The binder, an antibody Fv, covered a largely helical patch on the response regulator SirA from Eubacteriales, along with neighbouring loops and strands.

Target sequence: MYNSVIVINSETLGRGDDGVGSSLLGVFLRKILASPVRPDAIIFYNSGVKLLTNGSLFLDILNALEQYGVELIACGTCVYKVCGQHSLLVGRISNMDEIGQILLYARKTLTL

Starting binder: VH: QITLKESGPTLVKPTQTLTLTCTFSGFSLDTRSVAVSWIRQPPGKALEWLASIGRYDQKRYNPSLKSRLTVTKDTSKNQVVLTMTNMDPVDTATYYCARLYKGALDYWGQGTLVTVSS VL: DIQMTQSPSSLSTSVGDRVTITCRASQDVLRVFAWYQQKPGKAPKLLIYDATKLQSGVASRFSGSGSGTDFTFTISSLQPEDVATYFCQQSLPFSSTFGQGTKLEIK

In silico complex, binder last:
């Protein structure tokens, strides 16, 4: 059972300026890392899956979160279609059956 | 009570493959935020991280050694296995397995000395 | 790879003294940082995790501070049983590295 889940569906926090959105995402992830209260999982789909692959600015922060018990879960179709690959540098690949069930049954879901 | 123990050969010849088994109890790799890591220490030298493996088979390797390392697990047996190919005398060290929890190695095995010589 | 510069390499001091050991990382390791004690012939023992948090069962005279690149380990009042080698570790998964160690002795 998942209590708190965050969804990241793009490479930025919010729509608009990509530079500002990327900076805000970095600040937010560092805030989660420093917090005593962390989500049970962060779910990535669409272009958000790029954050878990080579070239991402956030691999160290995301990896630290994973070590601290935050599951990083990526949509497998998205990883293949968006990144052209079947593997990640951090986190794990899943499918919409699992992701959908997590999102439907989580007590709290925040989409960024 | 959490314990880990390393087992495997203590003497290996150059070019051979080393296989070490970590058997642990008091925790399961089915637990989120838990992984098992392999670390080595040459006599009188610093600790060197080798590899880690977690619940969903997520594997991490020391980049300088990645081509020589394989880590696998058997969750039902509470075992993690490290394989290191093409051993050389400079690989002589004490090899530890340890539990990784919240970014730190909170429980360690006693270690096993592996000597690589002709 | 991230280099860990630990200093001093050895230290000889008296029971009751304050001991300070430092580690500098070659780049930002956030707060994913730990300190270990190792006695001869034994495996390391975790003392401090998350840069500043005391591991359960570890004496309160041990403490850690710092973030980013500069980290400090302190023993507030050295006891005879604290004779050991101390190691720092950054544990970011792609480049987890240990310091070279500080051998602590009582004079």
């Amino acid at each position: 059972m998942y209590n708190s889940v965050i969804v990241i569906n793009s490479e930025t926090l919010g729509r608009g300026d990509d530079g500002v959105g990327s900076s805000l995402l970095g600040v937010f992830l560092r805030k989660i890392l420093a917090s005593p209260v962390r989500p049970d999982a962060i779910i990535f789909y669409n272009s958000g899956v790029k954050l878990l692959t080579n070239g991402s600015l956030f691999l160290d922060i995301l990896n630290a979160l994973e070590q601290y018990g935050v599951e990083l879960i990526a949509c497998g179709t998205c990883v293949y279609k968006v990144c052209g690959q079947h593997s990640l540098l951090v986190g794990r690949i899943s499918n919409m059956d699992e992701i959908g069930q997590i999102l439907l049954y989580a007590r709290k879901t925040l989409t960024l | 009570q959490i314990t880990l123990k390393e087992s495997g050969p203590t003497l290996v010849k150059p070019t051979q493959t080393l296989t070490l088994t970590c058997t642990f109890s008091g925790f399961s790799l089915d637990t989120r935020s838990v992984a098992v890591s392999w670390i080595r220490q040459p006599p009188g030298k610093a600790l060197e991280w080798l590899a880690s493996i977690g619940r969903y088979d997520q594997k991490r390797y020391n980049p300088s050694l990645k081509s020589r390392l394989t880590v696998t697990k058997d969750t039902s047996k509470n075992q993690v296995v490290l394989t290191m190919t093409n051993m050389d005398p400079v690989d002589t060290a004490t090899y530890y397995c340890a539990r990784l929890y919240k970014g730190a190695l909170d429980y360690w095995g006693q270690g096993t000395l592996v000597t690589v010589s002709s | 790879d991230i280099q860990m510069t630990q200093s001093p390499s050895s230290l000889s001091t008296s029971v009751g003294d304050r001991v300070t050991i430092t580690c500098r990382a070659s780049q930002d390791v956030l707060r994913v940082f730990a300190w270990y004690q190792q006695k001869p012939g034994k495996a390391p023992k975790l003392l401090i995790y998350d840069a500043t948090k005391l591991q359960s069962g570890v004496a309160s005279r041990f403490s850690g501070s710092g973030s980013g690149t500069d980290f400090t380990f302190t023993i507030s009042s050295l006891q005879p049983e604290d004779v050991a080698t101390y190691f720092c570790q950054q544990s970011l998964p792609f480049s987890s590295t240990f310091g070279q160690g500080t051998k602590l002795e009582i004079k």

The patch centred on the helical stretch bearing D60, N63, E66, Q67 and Y68, with D40, E71, L89 and V90 nearby. Target residues carry no prefix, while H: and L: mark the binder's heavy and light chains, each numbered sequentially. All structures and outcomes were computational predictions about the interface, and none was measured.

## Step 1: H:Y56T and L:D50Y

The H:Y56T, L:D50Y variant was predicted to perform far worse than the starting design. H:Y56 had hydrogen-bonded to E71 and rested against R92, while L:D50 had hydrogen-bonded to Y68. The variant could not be placed reliably, and neither swap could be blamed alone.

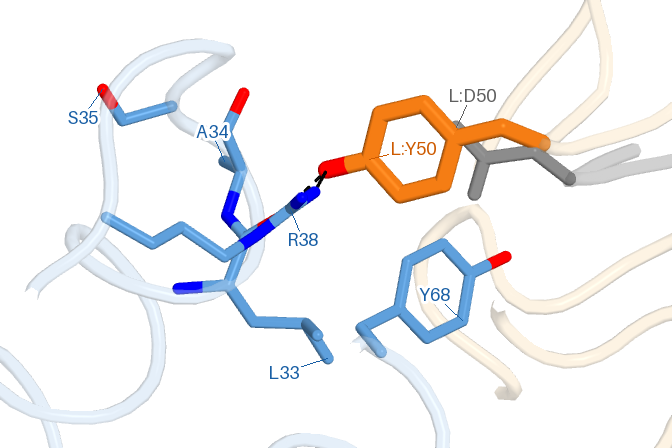
L:D50Y is shown near R38 and Y68, with the old side chain gray, the new one orange and target residues blue. The close-ups each come from a single predicted structure, whose polar contacts are dashed; only those that persist from model to model count as bonds in the text.

## Step 2: L:L92N

The swap L:L92N had no net effect on predicted binding. Leucine had leaned on D60, whereas asparagine only grazed N63. L:L30 took up contact with D60, perhaps offsetting losses at Q67, Y68 and V90.

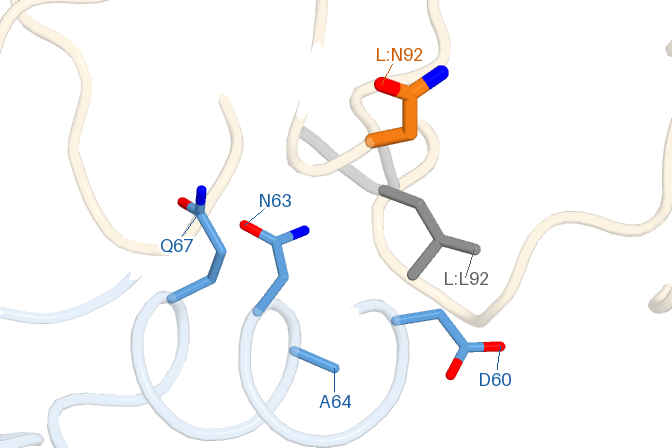
L:L92N is shown with D60, N63 and Q67.

## Step 3: L:F94Y

The model suggested that L:F94Y lowered affinity. Phenylalanine had nestled against N63, L89 and V90. An added hydroxyl may suit this partly nonpolar spot poorly, though no dependable structure emerged to show it.

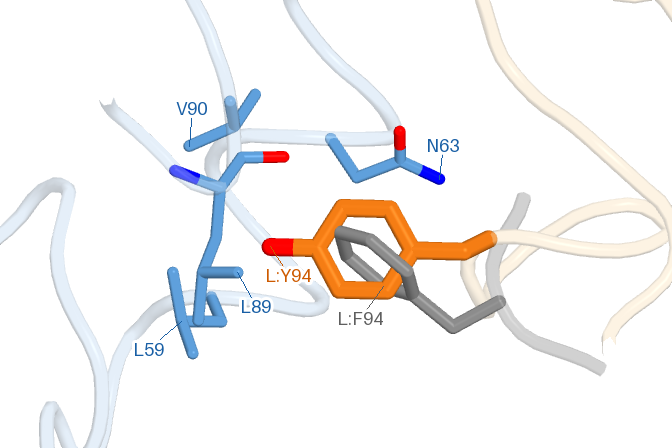
L:F94Y is shown with N63, L89 and V90.

## Step 4: H:R60E

The H:R60E variant was predicted to fare far worse than the running best. Arginine had formed a salt bridge with E66 and a hydrogen bond to the L89 backbone. The variant's placement was uncertain, but glutamate would plausibly repel E66.

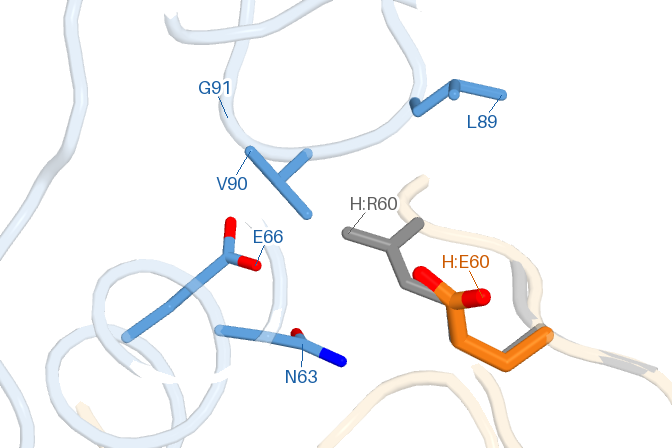
H:R60E is overlaid on the earlier design's pose, near E66 and L89.

## Step 5: L:P93G

With L:P93G came a large enhancement of predicted binding, and the variant became the running best. In the third light-chain binding loop, proline had merely rested on N63, whereas glycine hydrogen-bonded to it through the backbone. Removing proline's ring frees both the main chain and its amide, which probably allowed the bond. The gain came despite a lost salt bridge between H:R55 and E71.

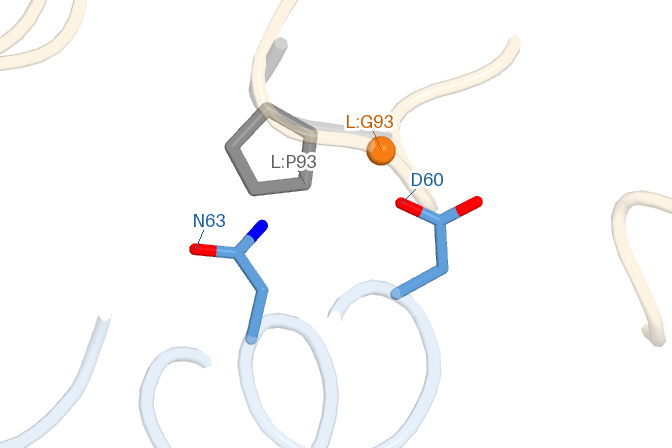
L:P93G is shown near D60 and N63, with the old binder overlaid on the new pose.

## Step 6: H:S33A and L:F94L

Together, H:S33A and L:F94L raised modelled affinity, and both were carried forward. Alanine settled against Y68, which serine had only brushed. Leucine kept phenylalanine's contact with N63 but gave up L59 and L89. Elsewhere, H:L100 met Q67 and H:R32 lost its salt bridge to D40. Neither swap's share was isolated.

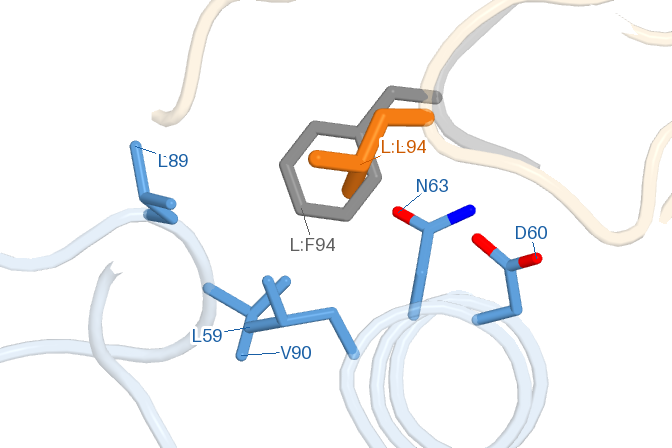
L:F94L is shown with L59, N63 and L89.

## Step 7: H:G54R, H:L100T and H:G103A

The variant with H:G54R, H:L100T and H:G103A was predicted to outperform the running best, and replaced it. Where glycine had made no lasting contact, H:R54 lay along E66 and Q67 and hydrogen-bonded to the E66 backbone. H:A103 turned a glancing touch on Q67 and Y68 into packing, while H:T100 eased off Q67. H:R32 regained its D40 salt bridge, and H:Y56 left E71. Fuller coverage of the helix may explain the joint gain.

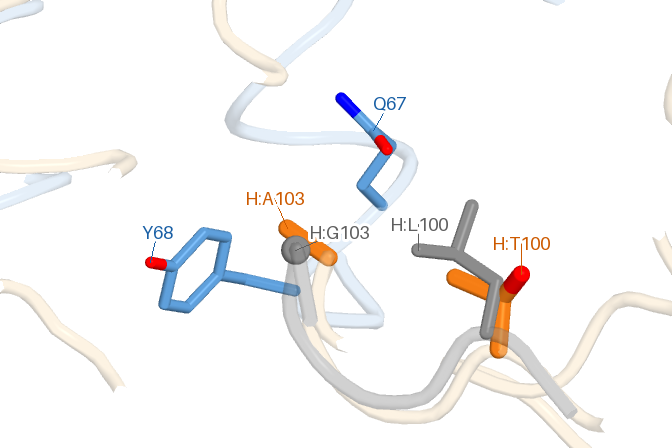
H:G103A and H:L100T are shown with Q67 and Y68.

## Step 8: H:A33S, L:L30D and L:L94Y

The swaps H:A33S, L:L30D and L:L94Y impaired predicted binding. Position H:33 made only faint contact either way in this comparison, and L:30 moved from R30 to L33. L:Y94 exchanged N63 for hydrogen bonds with D60 and L89 and packing against L89 and V90. These added contacts did not explain the decline, though tyrosine here had also fared poorly in step 3.

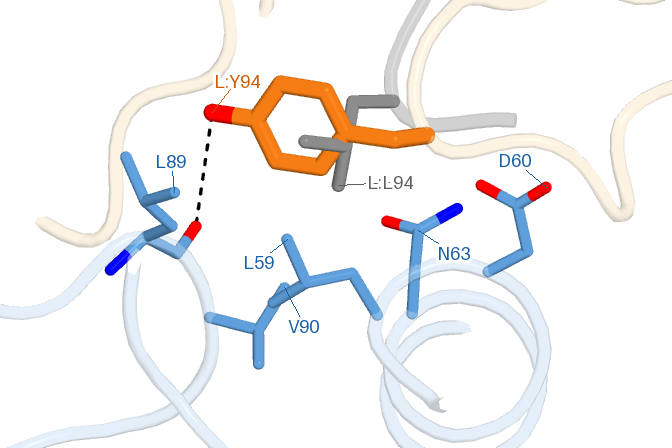
L:L94Y is shown with D60, N63, L89 and V90.

## Step 9: L:R31H

The model suggested that L:R31H left affinity about where it was. Arginine had skimmed Y68, whereas histidine lay against L33, and L:D28 gained a salt bridge with R30. Neither new contact brought an evident benefit.

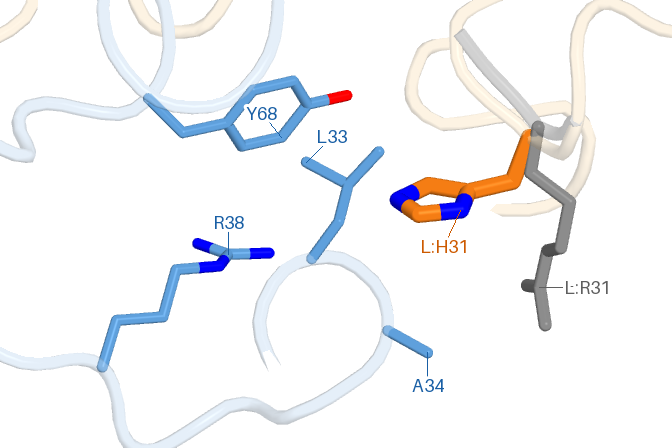
L:R31H is shown with L33 and Y68.

## Step 10: H:R60E, H:A103D and L:L92Q

The variant combining H:R60E, H:A103D and L:L92Q was predicted to perform far worse than the running best. The original residues had engaged the helix from D60 to Y68, and no trustworthy placement was found without them. Repulsion from E66 and the cost of burying aspartate against Y68 were both possible causes.

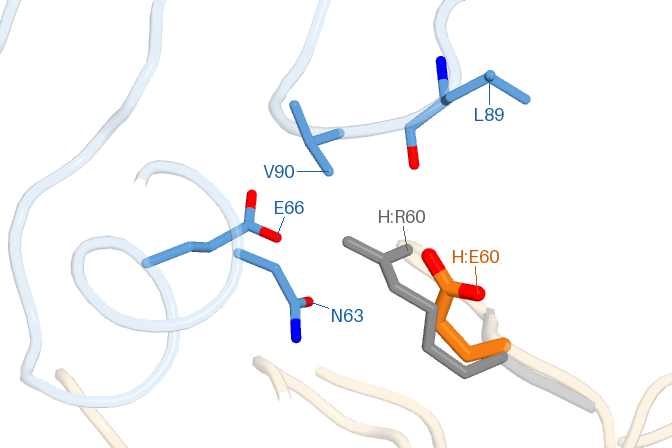
H:R60E is overlaid on the earlier design's pose, near N63, E66, L89 and V90.

## Step 11: L:L92N and L:G93Y

Pairing L:L92N with L:G93Y impaired computed binding. L:N92 kept its backbone hydrogen bond to N63 but left D60, while L:Y93 reached D60 and lost its own backbone bond to N63. That loss may have mattered, as may the heavy-chain contacts lost at V90 and Y68.

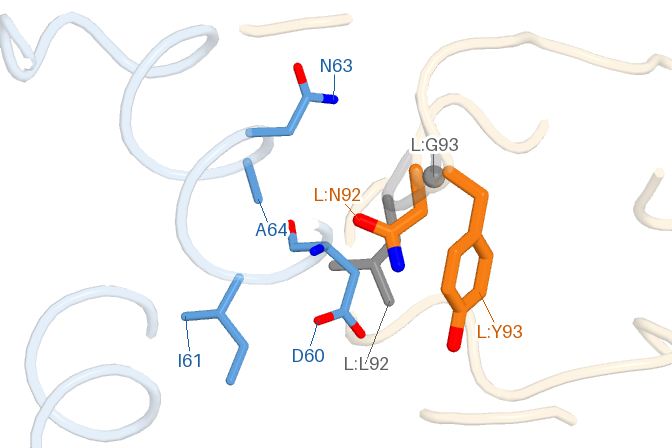
L:L92N and L:G93Y are shown with D60 and N63.

## Step 12: L:G93E

After L:G93E, modelled affinity stayed about level. Glutamate brought a like charge near D60 but preserved the backbone bond to N63, suggesting that this bond mattered more than glycine itself.

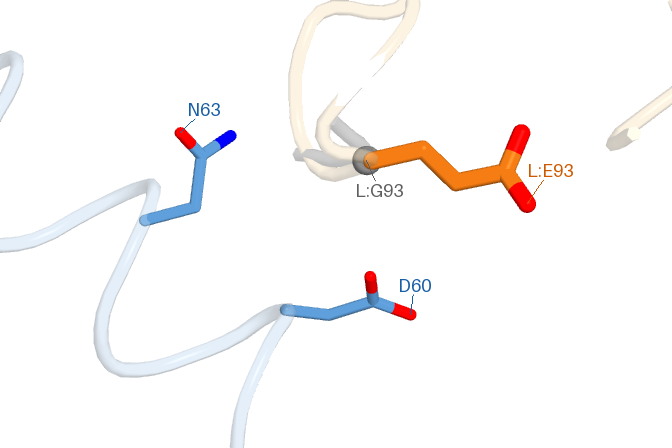
L:G93E is shown with D60 and N63.

## Step 13: H:K102R

The H:K102R variant was predicted to perform on par with the running best. Both side chains lay against Y68 and held a positive charge near R38, so the chemistry scarcely changed.

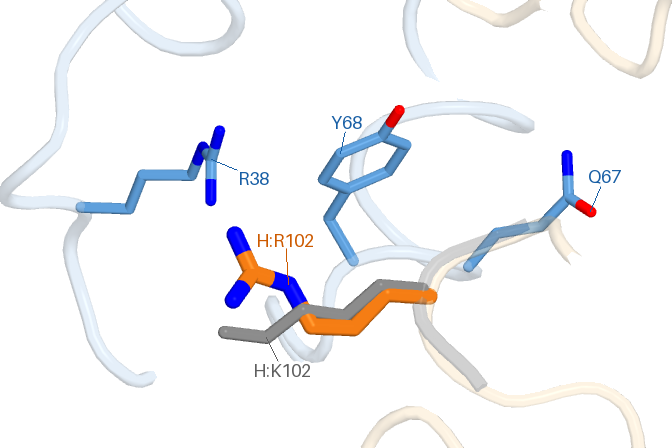
H:K102R is shown with R38 and Y68.

## Step 14: L:S91L

The swap L:S91L made no net difference to predicted binding. Both residues hydrogen-bonded to Q67 through the main chain, which probably explains why a bulkier side chain was tolerated. L:L30 lost contact with R30 at no apparent cost.

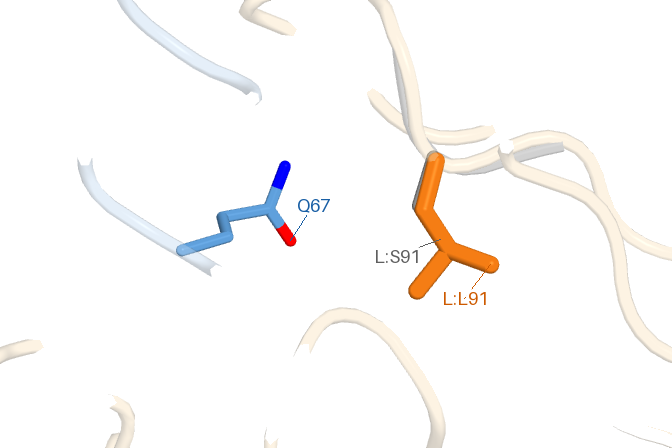
L:S91L is shown with Q67.

## Step 15: H:R60T

The model suggested that H:R60T left affinity essentially unchanged. Threonine gave up arginine's contacts with N63, E66, L89 and V90, but H:R54 took over the hydrogen bond to N63 and the salt bridge to E66. This second arginine, absent in step 4, apparently compensated, and threonine brought no negative charge to repel E66.

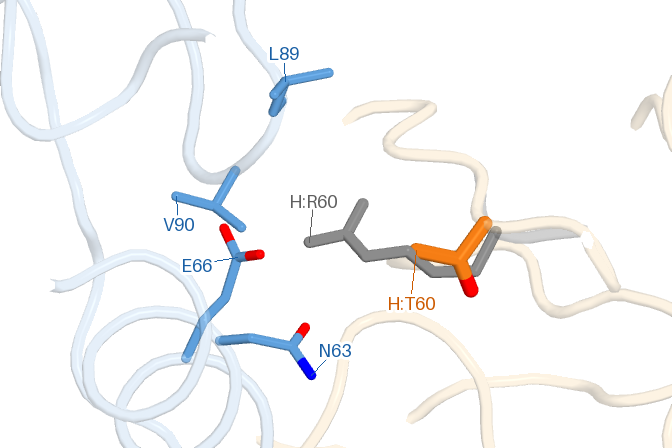
H:R60T is shown with N63, E66, L89 and V90.

## Step 16: H:D30S

The H:D30S variant was predicted to roughly match the running best. Neither residue made sustained contact with the target, so removing the charge probably mattered little.

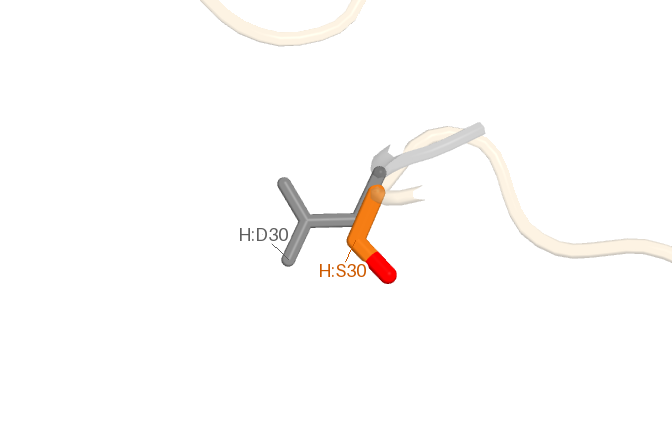
H:D30S is shown with no target residue close enough to draw.

## Step 17: L:L92F

Introducing L:L92F had no net effect on computed binding. Phenylalanine retained the D60 contact and the backbone bond to N63, and also reached I61 and A64. The contacts did not reveal why this wider coverage earned nothing.

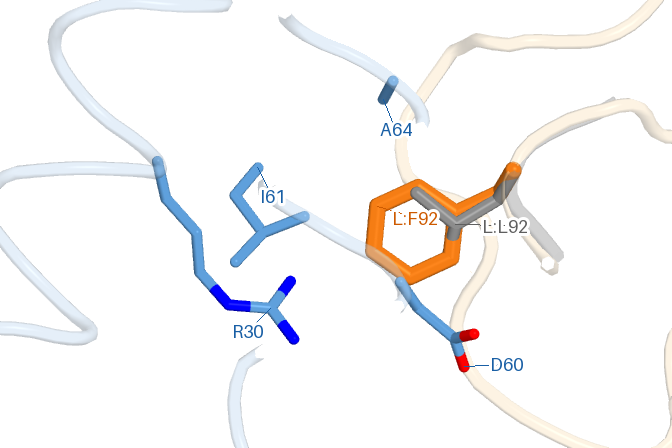
L:L92F is shown with D60, I61 and A64.

## Step 18: L:G93Y

On its own, L:G93Y left predicted affinity about where it was. Tyrosine rested on D60 and kept the backbone bond to N63. Since L:L92N alone had also been neutral, albeit in an earlier design, the decline in step 11 may have arisen from the combination.

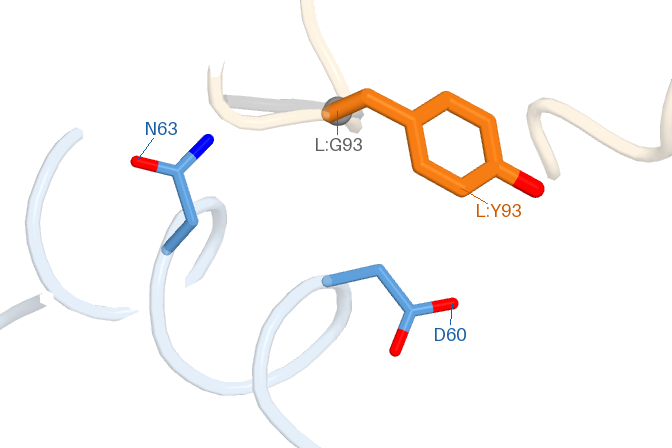
L:G93Y is shown with D60 and N63.

## The preferences of the target

The best design overall came from step 7 and was predicted to bind far better than the start. It carried H:S33A, H:G54R, H:L100T, H:G103A, L:P93G and L:F94L.

Final binder: VH: QITLKESGPTLVKPTQTLTLTCTFSGFSLDTRAVAVSWIRQPPGKALEWLASIRRYDQKRYNPSLKSRLTVTKDTSKNQVVLTMTNMDPVDTATYYCARTYKAALDYWGQGTLVTVSS VL: DIQMTQSPSSLSTSVGDRVTITCRASQDVLRVFAWYQQKPGKAPKLLIYDATKLQSGVASRFSGSGSGTDFTFTISSLQPEDVATYFCQQSLGLSSTFGQGTKLEIK

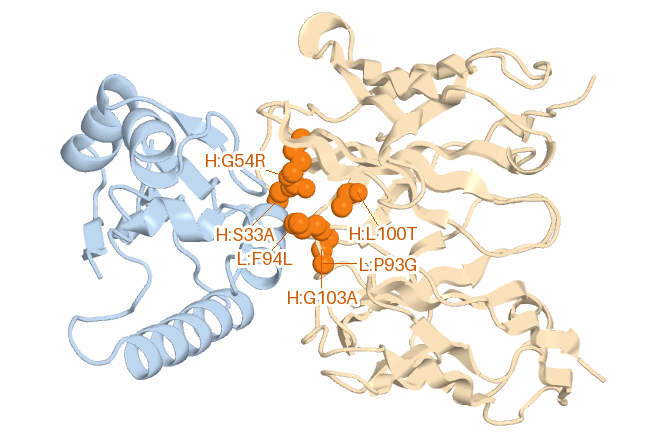
The final complex is shown with the target pale blue, the binder pale orange and side chains that differ from the start as orange spheres.

The predictions favored a binder that held the central helix with both chains. Positions L:91 to L:93 offered backbone hydrogen bonds to Q67 and N63 and tolerated varied side chains singly. At L:93, glycine far surpassed proline, and glutamate or tyrosine served about as well as glycine.

On the heavy chain, they favored an arginine within reach of E66, with H:R60 dispensable when H:R54 was present. Small alanines at H:33 and H:103 near Y68, threonine at H:100 and leucine at L:94 belonged to improved combinations, though none was tested alone. The final interface also retained H:R32 against D40, H:Y56 against R92 and L:D50 bonded to Y68.

Besides proline at L:93, the predictions disfavored glutamate at H:60, tyrosine at L:94, and the pairings of H:Y56T with L:D50Y and L:L92N with L:G93Y. Extra contact alone did not reliably improve predicted binding.